Engineer: The target is a DUF1871 domain-containing protein from Bacillaceae: METKELNQQLVRILNEWDPFGCGYGEYDPEIADVIFAVHEIEDAHNLAIKIQSIYEHSFEELLSFEGCLLLAKTLLALKGQASCNL

The starting nanobody, numbered sequentially along its chain, is: EVQLVESGGGLVQAGGSLRLSCAASGFTGKILRMDWYRQAPGKQRVVVASILNSGSTSYSNSVKGRFTISRDNAKNTVYLQMNSLKPEDTAVYYCAALSTVGRLGGLVEYWGQGTQVTVSS

In silico complex, binder last:
């Protein structure tokens, strides 16, 4: 799976996560920041903290760390498995 | 109550095929990803195949080309078609689902009870 296709799948799962119930397509700036973070950060714990920070900046509420950690693991697994041409 | 119920396991000869099913019920959140894991005797549980809500799939290297994960959204059921089975595929196979829960980005991973697959040489 190419980087472009990976990023499209990341956009989709992050929209479906919809952590504040705003609806699909209502998180474009946050999703762009998370995708950049996925390509920069390899550690799930650090990525979860970054995800919390990204959304806290926009919404002034702290997301569940355990939710962000499970999401981070899912995003990193998708990145790793995409390089195996699945 | 959230339930994942696996079925379709059994004893099969090497080179044979099995189809596992996992029926999901009782979810109030959105299921983002469903997975098949397996745990061989004395080993840790590892992911075998995954399917996103979009239909996008991924596989471990050990099963790529032999196993196919699929989903029937109308029945809220995920399948694992296992072809060209090898003794090394012998394991308990678990269905898992990642679902949204509550507010503020909560996610939970749910697990089935597992179904035994045994591949004889």
């Amino acid at each position: 799976m190419e980087t472009k296709e990976l990023n499209q799948q990341l956009v989709r799962i992050l929209n479906e996560w919809d952590p504040f119930g705003c609806g699909y397509g209502e998180y474009d700036p946050e999703i762009a920041d998370v995708i950049f973070a996925v390509h920069e950060i390899e550690d799930a714990h650090n990525l979860a903290i970054k995800i919390q920070s990204i959304y806290e900046h926009s919404f002034e509420e702290l997301l569940s760390f355990e939710g962000c950690l499970l999401l981070a693991k899912t995003l990193l697994a998708l990145k790793g498995q995409a390089s195996c041409n699945l | 109550e959230v339930q994942l119920v696996e079925s379709g396991g059994g004893l099969v000869q090497a080179g044979g095929s099995l189809r596992l099913s996992c029926a999901a019920s009782g979810f109030t959140g959105k299921i983002l990803r469903m997975d098949w894991y397996r745990q061989a005797p004395g080993k840790q549980r590892v992911v075998v195949a995954s399917i996103l809500n979009s239909g996008s799939t991924s596989y471990s290297n050990s099963v790529k080309g032999r196993f196919t994960i699929s989903r029937d959204n109308a029945k809220n059921t995920v399948y694992l078609q296992m072809n060209s089975l090898k003794p090394e595929d012998t394991a308990v196979y678990y269905c898992a689902a990642l679902s949204t829960v509550g507010r503020l980005g909560g996610l939970v991973e749910y697990w089935g009870q597992g179904t035994q697959v045994t591949v004889s040489s």

Analyst: All the structures and outcomes here are computed predictions, and none is a measurement.

Engineer: The first mutant is K30R, written K30->R, together with E109->K. Binder K30 in CDR1 rests against target E16, while E109 in CDR3 has no stable contact. Is it predicted to bind more strongly than the starting design?

Analyst: No, far more weakly. No reliable binding arrangement emerges, so contacts cannot explain the loss, and neither change can be blamed alone. The starting design remains the current lead.

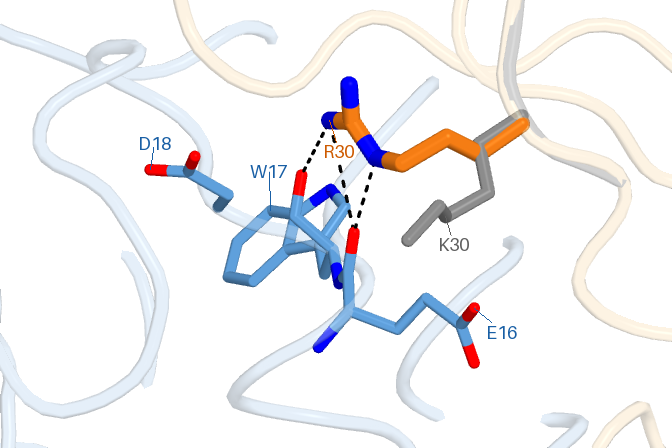
K30->R beside target E16, W17 and D18, with the old side chain gray, the new one orange and target residues blue. The close-ups each come from a single predicted structure, whose polar contacts are dashed; the text goes by what most predictions agree on, which may be fewer bonds.

Engineer: In CDR3, G106 grazes target S64 and G67, and L107 nestles against target W17, G67, L70 and L71. Which direction does predicted binding move with G106->S + L107->Q?

Analyst: Sharply downward, and the binder's placement becomes uncertain. A polar glutamine probably suits that hydrophobic patch poorly, though losing glycine's flexibility could also matter.

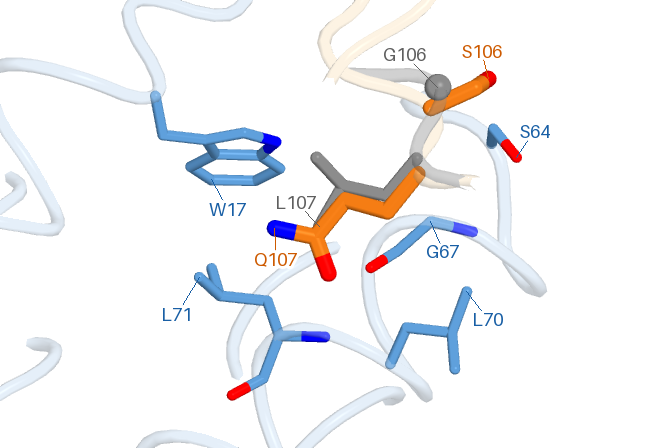
G106->S + L107->Q laid onto the earlier design's pose, with target W17, S64, G67, L70 and L71.

Engineer: T57 in CDR2 has no lasting contact, and R103 in CDR3 only brushes target P19 and E61. True or false: T57->I + R103->Y is expected to outperform the current lead.

Analyst: False, it is expected to underperform. I57 still finds no steady partner, while Y103 settles against target F20. That added aromatic contact does not explain the decline.

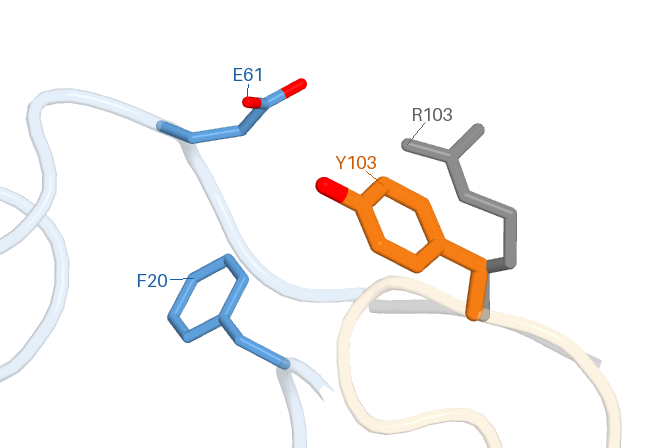
R103->Y with target F20 and E61.

Engineer: R33 in CDR1 just reaches target T74. Is the R33->I mutant a stronger predicted binder than the current lead?

Analyst: Yes, much stronger, and it becomes the current lead. I33 fits against target I13, T74 and L78, while binder L52 shifts from target L78 to Q9. A compact, branched hydrocarbon likely suits this largely nonpolar helical surface better than a long, charged arginine, which is costly to bury.

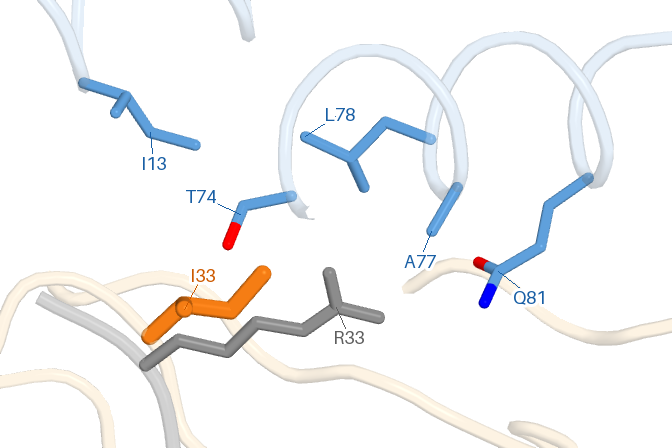
R33->I with target I13, T74 and L78.

Engineer: With I33 in place, L32 in CDR1 lies against target I13, E16 and W17, and S58 in CDR2 against target Q81. Which way does modelled binding move with L32->W + S58->N?

Analyst: Downward. W32 keeps those neighbors, adds target L71 and hydrogen bonds to the E16 backbone. N58 meets target Q9 and hydrogen bonds to R12. Binder L52 trades target Q9 for E16, binder S54 bonds to E16 too, and binder S60 reaches target Q81. However, I33 loses target T74 and L78. The larger side chains may shift the binder, gaining contacts at the expense of more valuable hydrophobic packing.

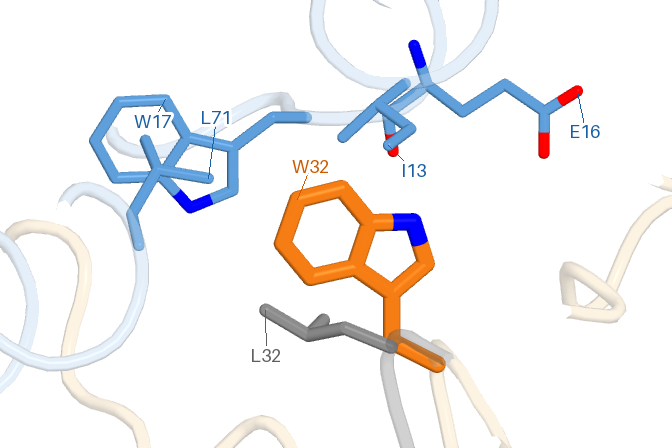
L32->W with target I13, E16, W17 and L71, the old binder laid onto the new pose.

Engineer: Back in CDR3, R103 skims target P19, and L107 covers target W17, G67, L70 and L71. True or false: R103->Y + L107->P would beat the current lead in predicted binding.

Analyst: False, it would fall far short, with no dependable model of the complex. Proline lacks leucine's reach and constrains the backbone, so it plausibly disrupts this patch, although its effect is not separated from the tyrosine's.

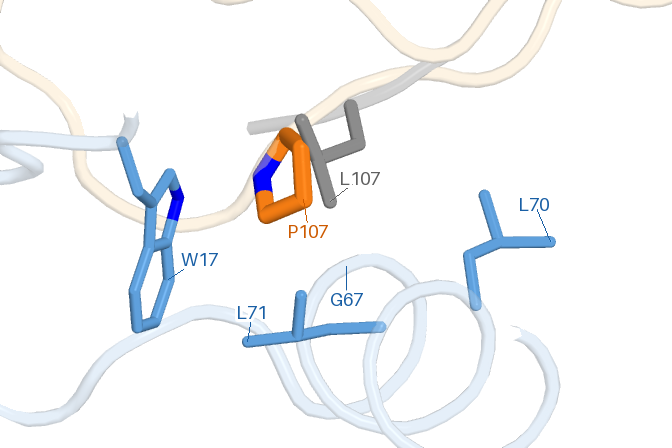
L107->P with target W17, G67, L70 and L71.

Engineer: The backbone of G105 in CDR3 hydrogen bonds to target W17 and to the backbone of target P19. Is G105->L predicted to bind more strongly than the current lead?

Analyst: No, far more weakly, and the binder has no convincing position on the target. Having no side chain, glycine probably lets the loop bend and approach closely enough for those bonds, where leucine would crowd it.

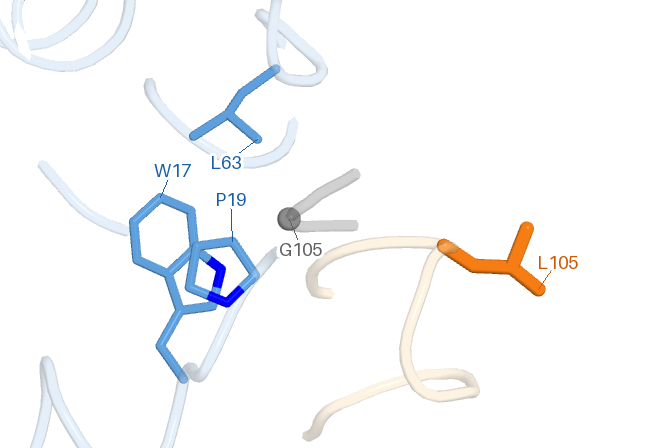
G105->L laid onto the earlier design's pose, with target W17, P19 and L63.

Engineer: Binder S58 touches target Q81. L104 in CDR3 sits against target F20, E61 and L63, and its backbone bonds to those of target P19 and S64. Where does computed binding go with S58->T + L104->T?

Analyst: Steeply downward, leaving no trustworthy structure. Threonine is shorter and more polar than leucine, so it may fail to fill the space between these target loops. A contribution from position 58 cannot be excluded.

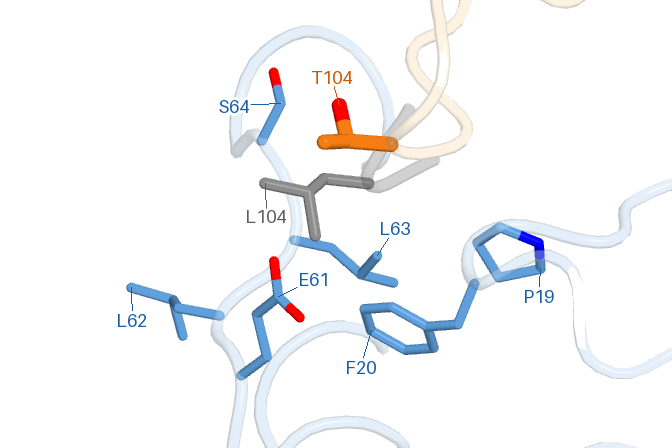
L104->T with target P19, F20, E61, L63 and S64.

Engineer: S58->G alone removes the CDR2 side chain resting on target Q81. True or false: this mutant is expected to outperform the current lead.

Analyst: False, the two are expected to roughly tie, so S58 stays. G58 hardly reaches Q81, but binder L52 regains target L78 and binder S54 hydrogen bonds to target Q9. Either the serine contributes little or those gains offset its loss.

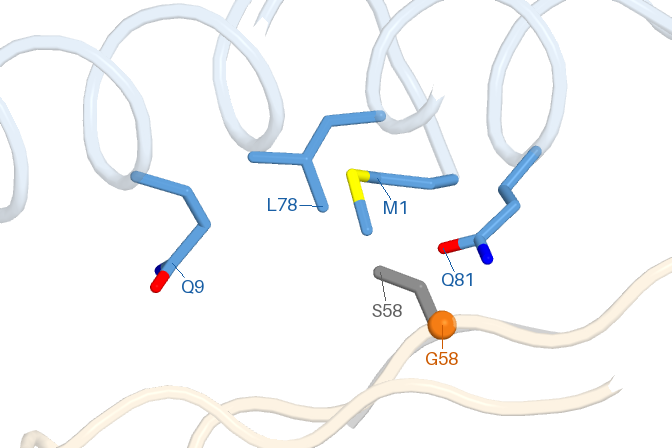
S58->G with target Q9, L78 and Q81.

Engineer: T57 in CDR2 lightly touches target Q9, and L98 in CDR3 presses against target L70 and T74. Is T57->N + L98->F a stronger predicted binder than the current lead?

Analyst: No, much weaker, with no clear docking arrangement. Phenylalanine is still hydrophobic, but its rigid ring may be too bulky against that helix. The asparagine could also be responsible.

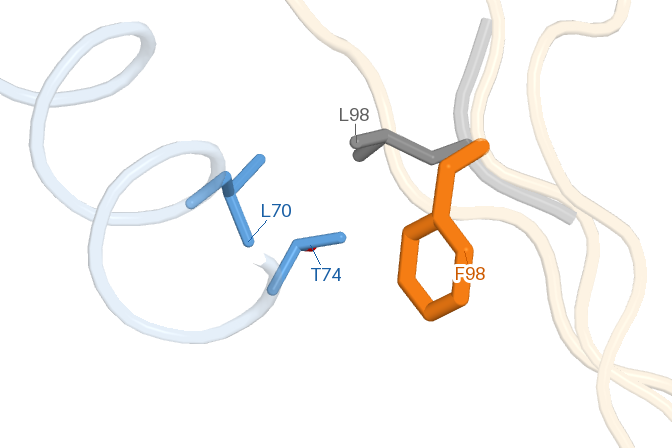
L98->F laid onto the earlier design's pose, with target L70 and T74.

Engineer: In the current lead, K30 lies against target E16, forming a salt bridge with it and a hydrogen bond to its backbone. S56 in CDR2 contacts target Q9. Which direction does predicted binding take with K30->R + S56->G?

Analyst: Upward, and both changes carry forward. R30 gives up the salt bridge but hydrogen bonds to the backbones of target E16 and W17. G56 only grazes Q9, and binder framework residue N61 gains a hydrogen bond to the target C84 backbone. Arginine's broad tip may be well suited to bridging neighboring carbonyls, though the credit belongs to the pair.

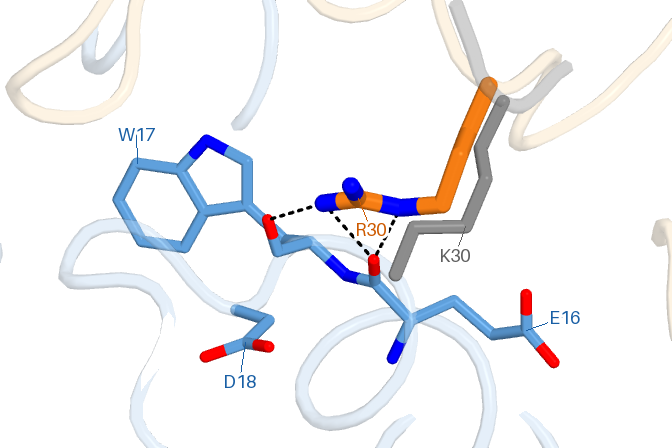
K30->R with target E16, W17 and D18.

Engineer: Binder R103 now has no persistent contact, while L107 still sits on target W17, G67, L70 and L71. True or false: R103->N + L107->F would surpass the current lead in modelled binding.

Analyst: False, it would do far worse, and the complex cannot be placed reliably. Glutamine, proline and phenylalanine at 107 all accompany large losses, suggesting that the patch needs leucine's shape as well as its hydrophobicity. Each comes with another change, so that remains an inference.

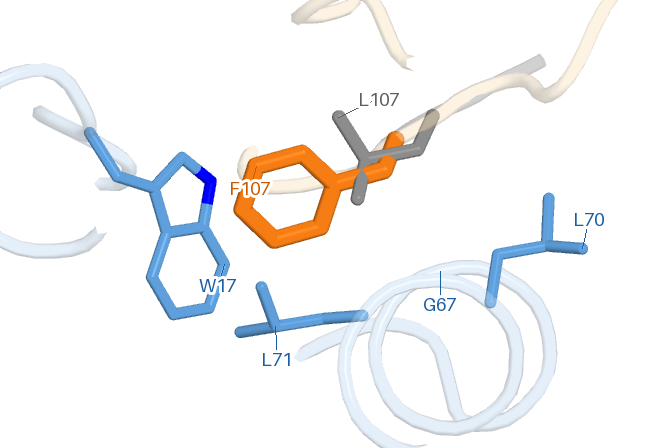
L107->F with target W17, G67, L70 and L71.

Engineer: In CDR1, R30 bonds to the backbones of target E16 and W17, and L32 contacts target I13, E16 and W17. Is R30->I + L32->T predicted to be stronger than the current lead?

Analyst: No, far weaker, without a credible bound structure. Isoleucine's side chain cannot donate hydrogen bonds, and threonine offers less nonpolar surface than leucine. Either loss could unseat the loop.

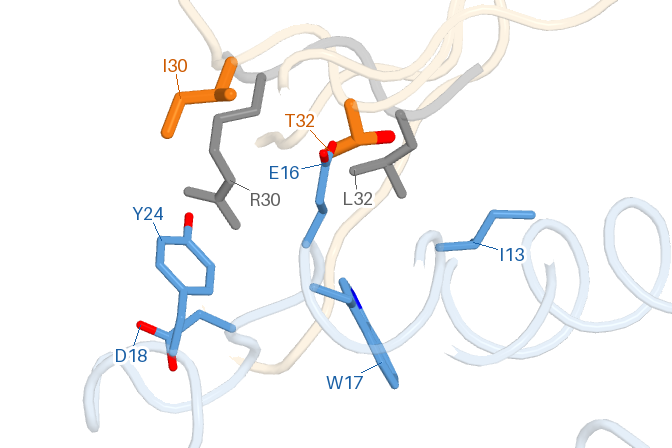
R30->I + L32->T with target I13, E16 and W17.

Engineer: G56 in CDR2 makes only glancing contact with target Q9, as E109 in CDR3 does with target L70. Which way does computed binding move with G56->D + E109->K?

Analyst: Upward, making this mutant the current lead. D56 rests against target Q9 and R12 and forms a salt bridge with R12. K109 still only brushes L70, and binder N61 loses its hydrogen bond to target C84. The new charge pair is a plausible reason, though neither change is isolated. The current lead now holds both R30 and K109, which together do much worse in the starting design, so their effect appears to depend on the surrounding sequence.

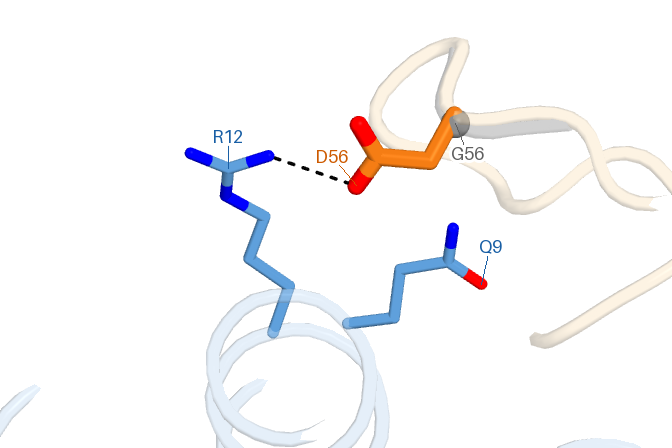
G56->D with target Q9 and R12.

Engineer: Binder R30 retains its bonds to the target backbone at E16 and W17, and N53 in CDR2 hydrogen bonds to target E16. True or false: R30->H + N53->H is expected to outperform the current lead.

Analyst: False, it is expected to underperform. Both histidines lean on E16, H30 hydrogen bonds to it, and binder L52 picks up target I13. Arginine's backbone bonds and the N53 bond are gone, and the replacements seem not to compensate.

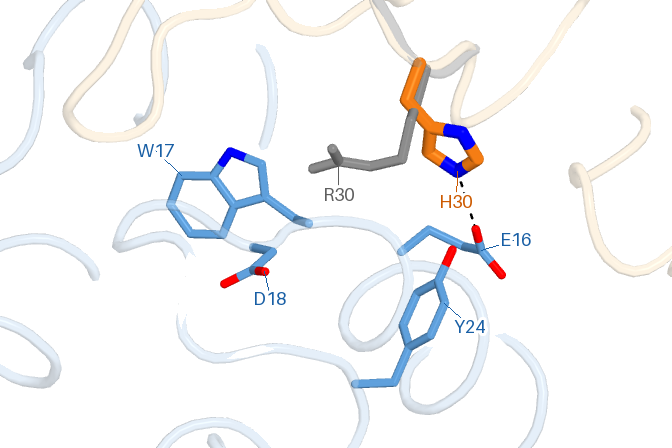
R30->H with target E16, W17, D18 and Y24.

Engineer: R30->Y alone replaces that same arginine, bonded to the backbones of target E16 and W17. Is this a stronger predicted binder than the current lead?

Analyst: No, much weaker. Y30 lies against E16 and hydrogen bonds to it, but the backbone bonds disappear. As with histidine, contact with E16 apparently cannot replace arginine's reach to the backbone, or perhaps its positive charge near an acidic residue.

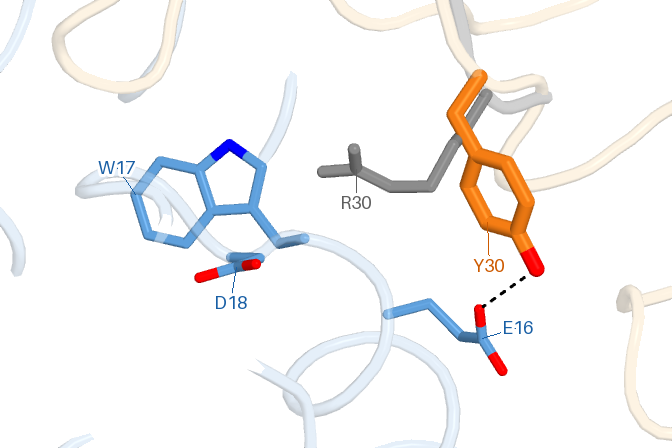
R30->Y with target E16, W17 and D18.

Engineer: S54 in CDR2 sits against target R12. Which direction does modelled binding move with S54->W?

Analyst: Downward. W54 keeps target R12 and adds E16, so the contacts offer no clear explanation. A large ring may be unwelcome between charged side chains that favor water or polar partners.

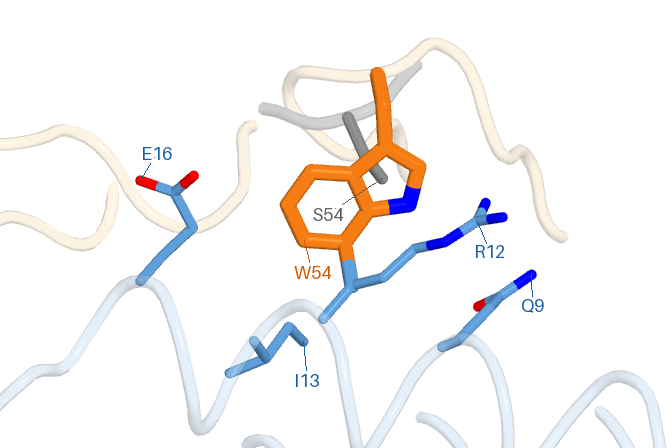
S54->W with target Q9, R12, I13 and E16.

Engineer: Which design comes out best overall?

Analyst: The one carrying K30->R + R33->I + S56->D + E109->K, which is predicted to bind far better than the start and has a confidently modelled interface: EVQLVESGGGLVQAGGSLRLSCAASGFTGRILIMDWYRQAPGKQRVVVASILNSGDTSYSNSVKGRFTISRDNAKNTVYLQMNSLKPEDTAVYYCAALSTVGRLGGLVKYWGQGTQVTVSS

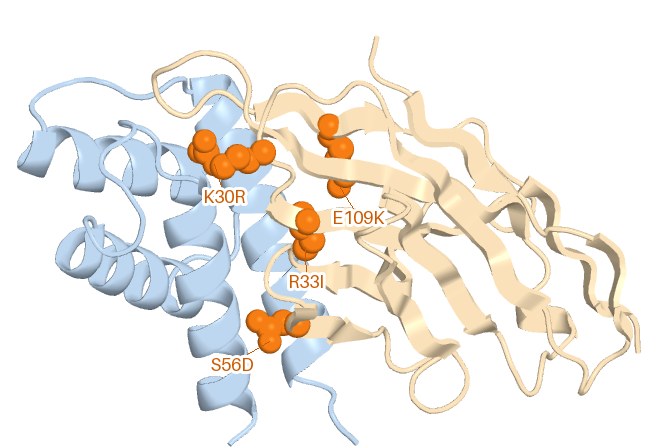
The whole final complex, with the target pale blue, the binder pale orange and side chains that differ from the start as orange spheres.

Engineer: What does this target want from a binder?

Analyst: The predictions favor medium-sized aliphatic side chains against its helices. Binder I33 covers target I13, T74 and L78, and is the only gain traced to a single change. Binder L32 meets target I13, E16 and W17, binder L98 meets target L70 and T74, and binder L107 covers target W17, G67, L70 and L71. At the target's loops, they favor keeping binder L104 against target F20, E61 and L63, with glycine at 105 for backbone bonding to target W17 and P19.

Around that core, they favor well-placed polar groups: arginine at binder position 30 for the target backbone at E16 and W17, asparagine at 53 for target E16, and aspartate at 56 for target R12. Binder S50, S58 and the Y59 backbone hydrogen bond to target Q81, though glycine at 58 is tolerated in an earlier lead.

They argue against arginine at binder position 33, leucine at 105, and aromatic rings at 30 or 54. With less certainty, because the changes come in pairs, they also disfavor swapping the core leucines for polar residues, aromatics or proline. Added contacts do not by themselves improve predicted binding, and the fit of each side chain appears to matter more.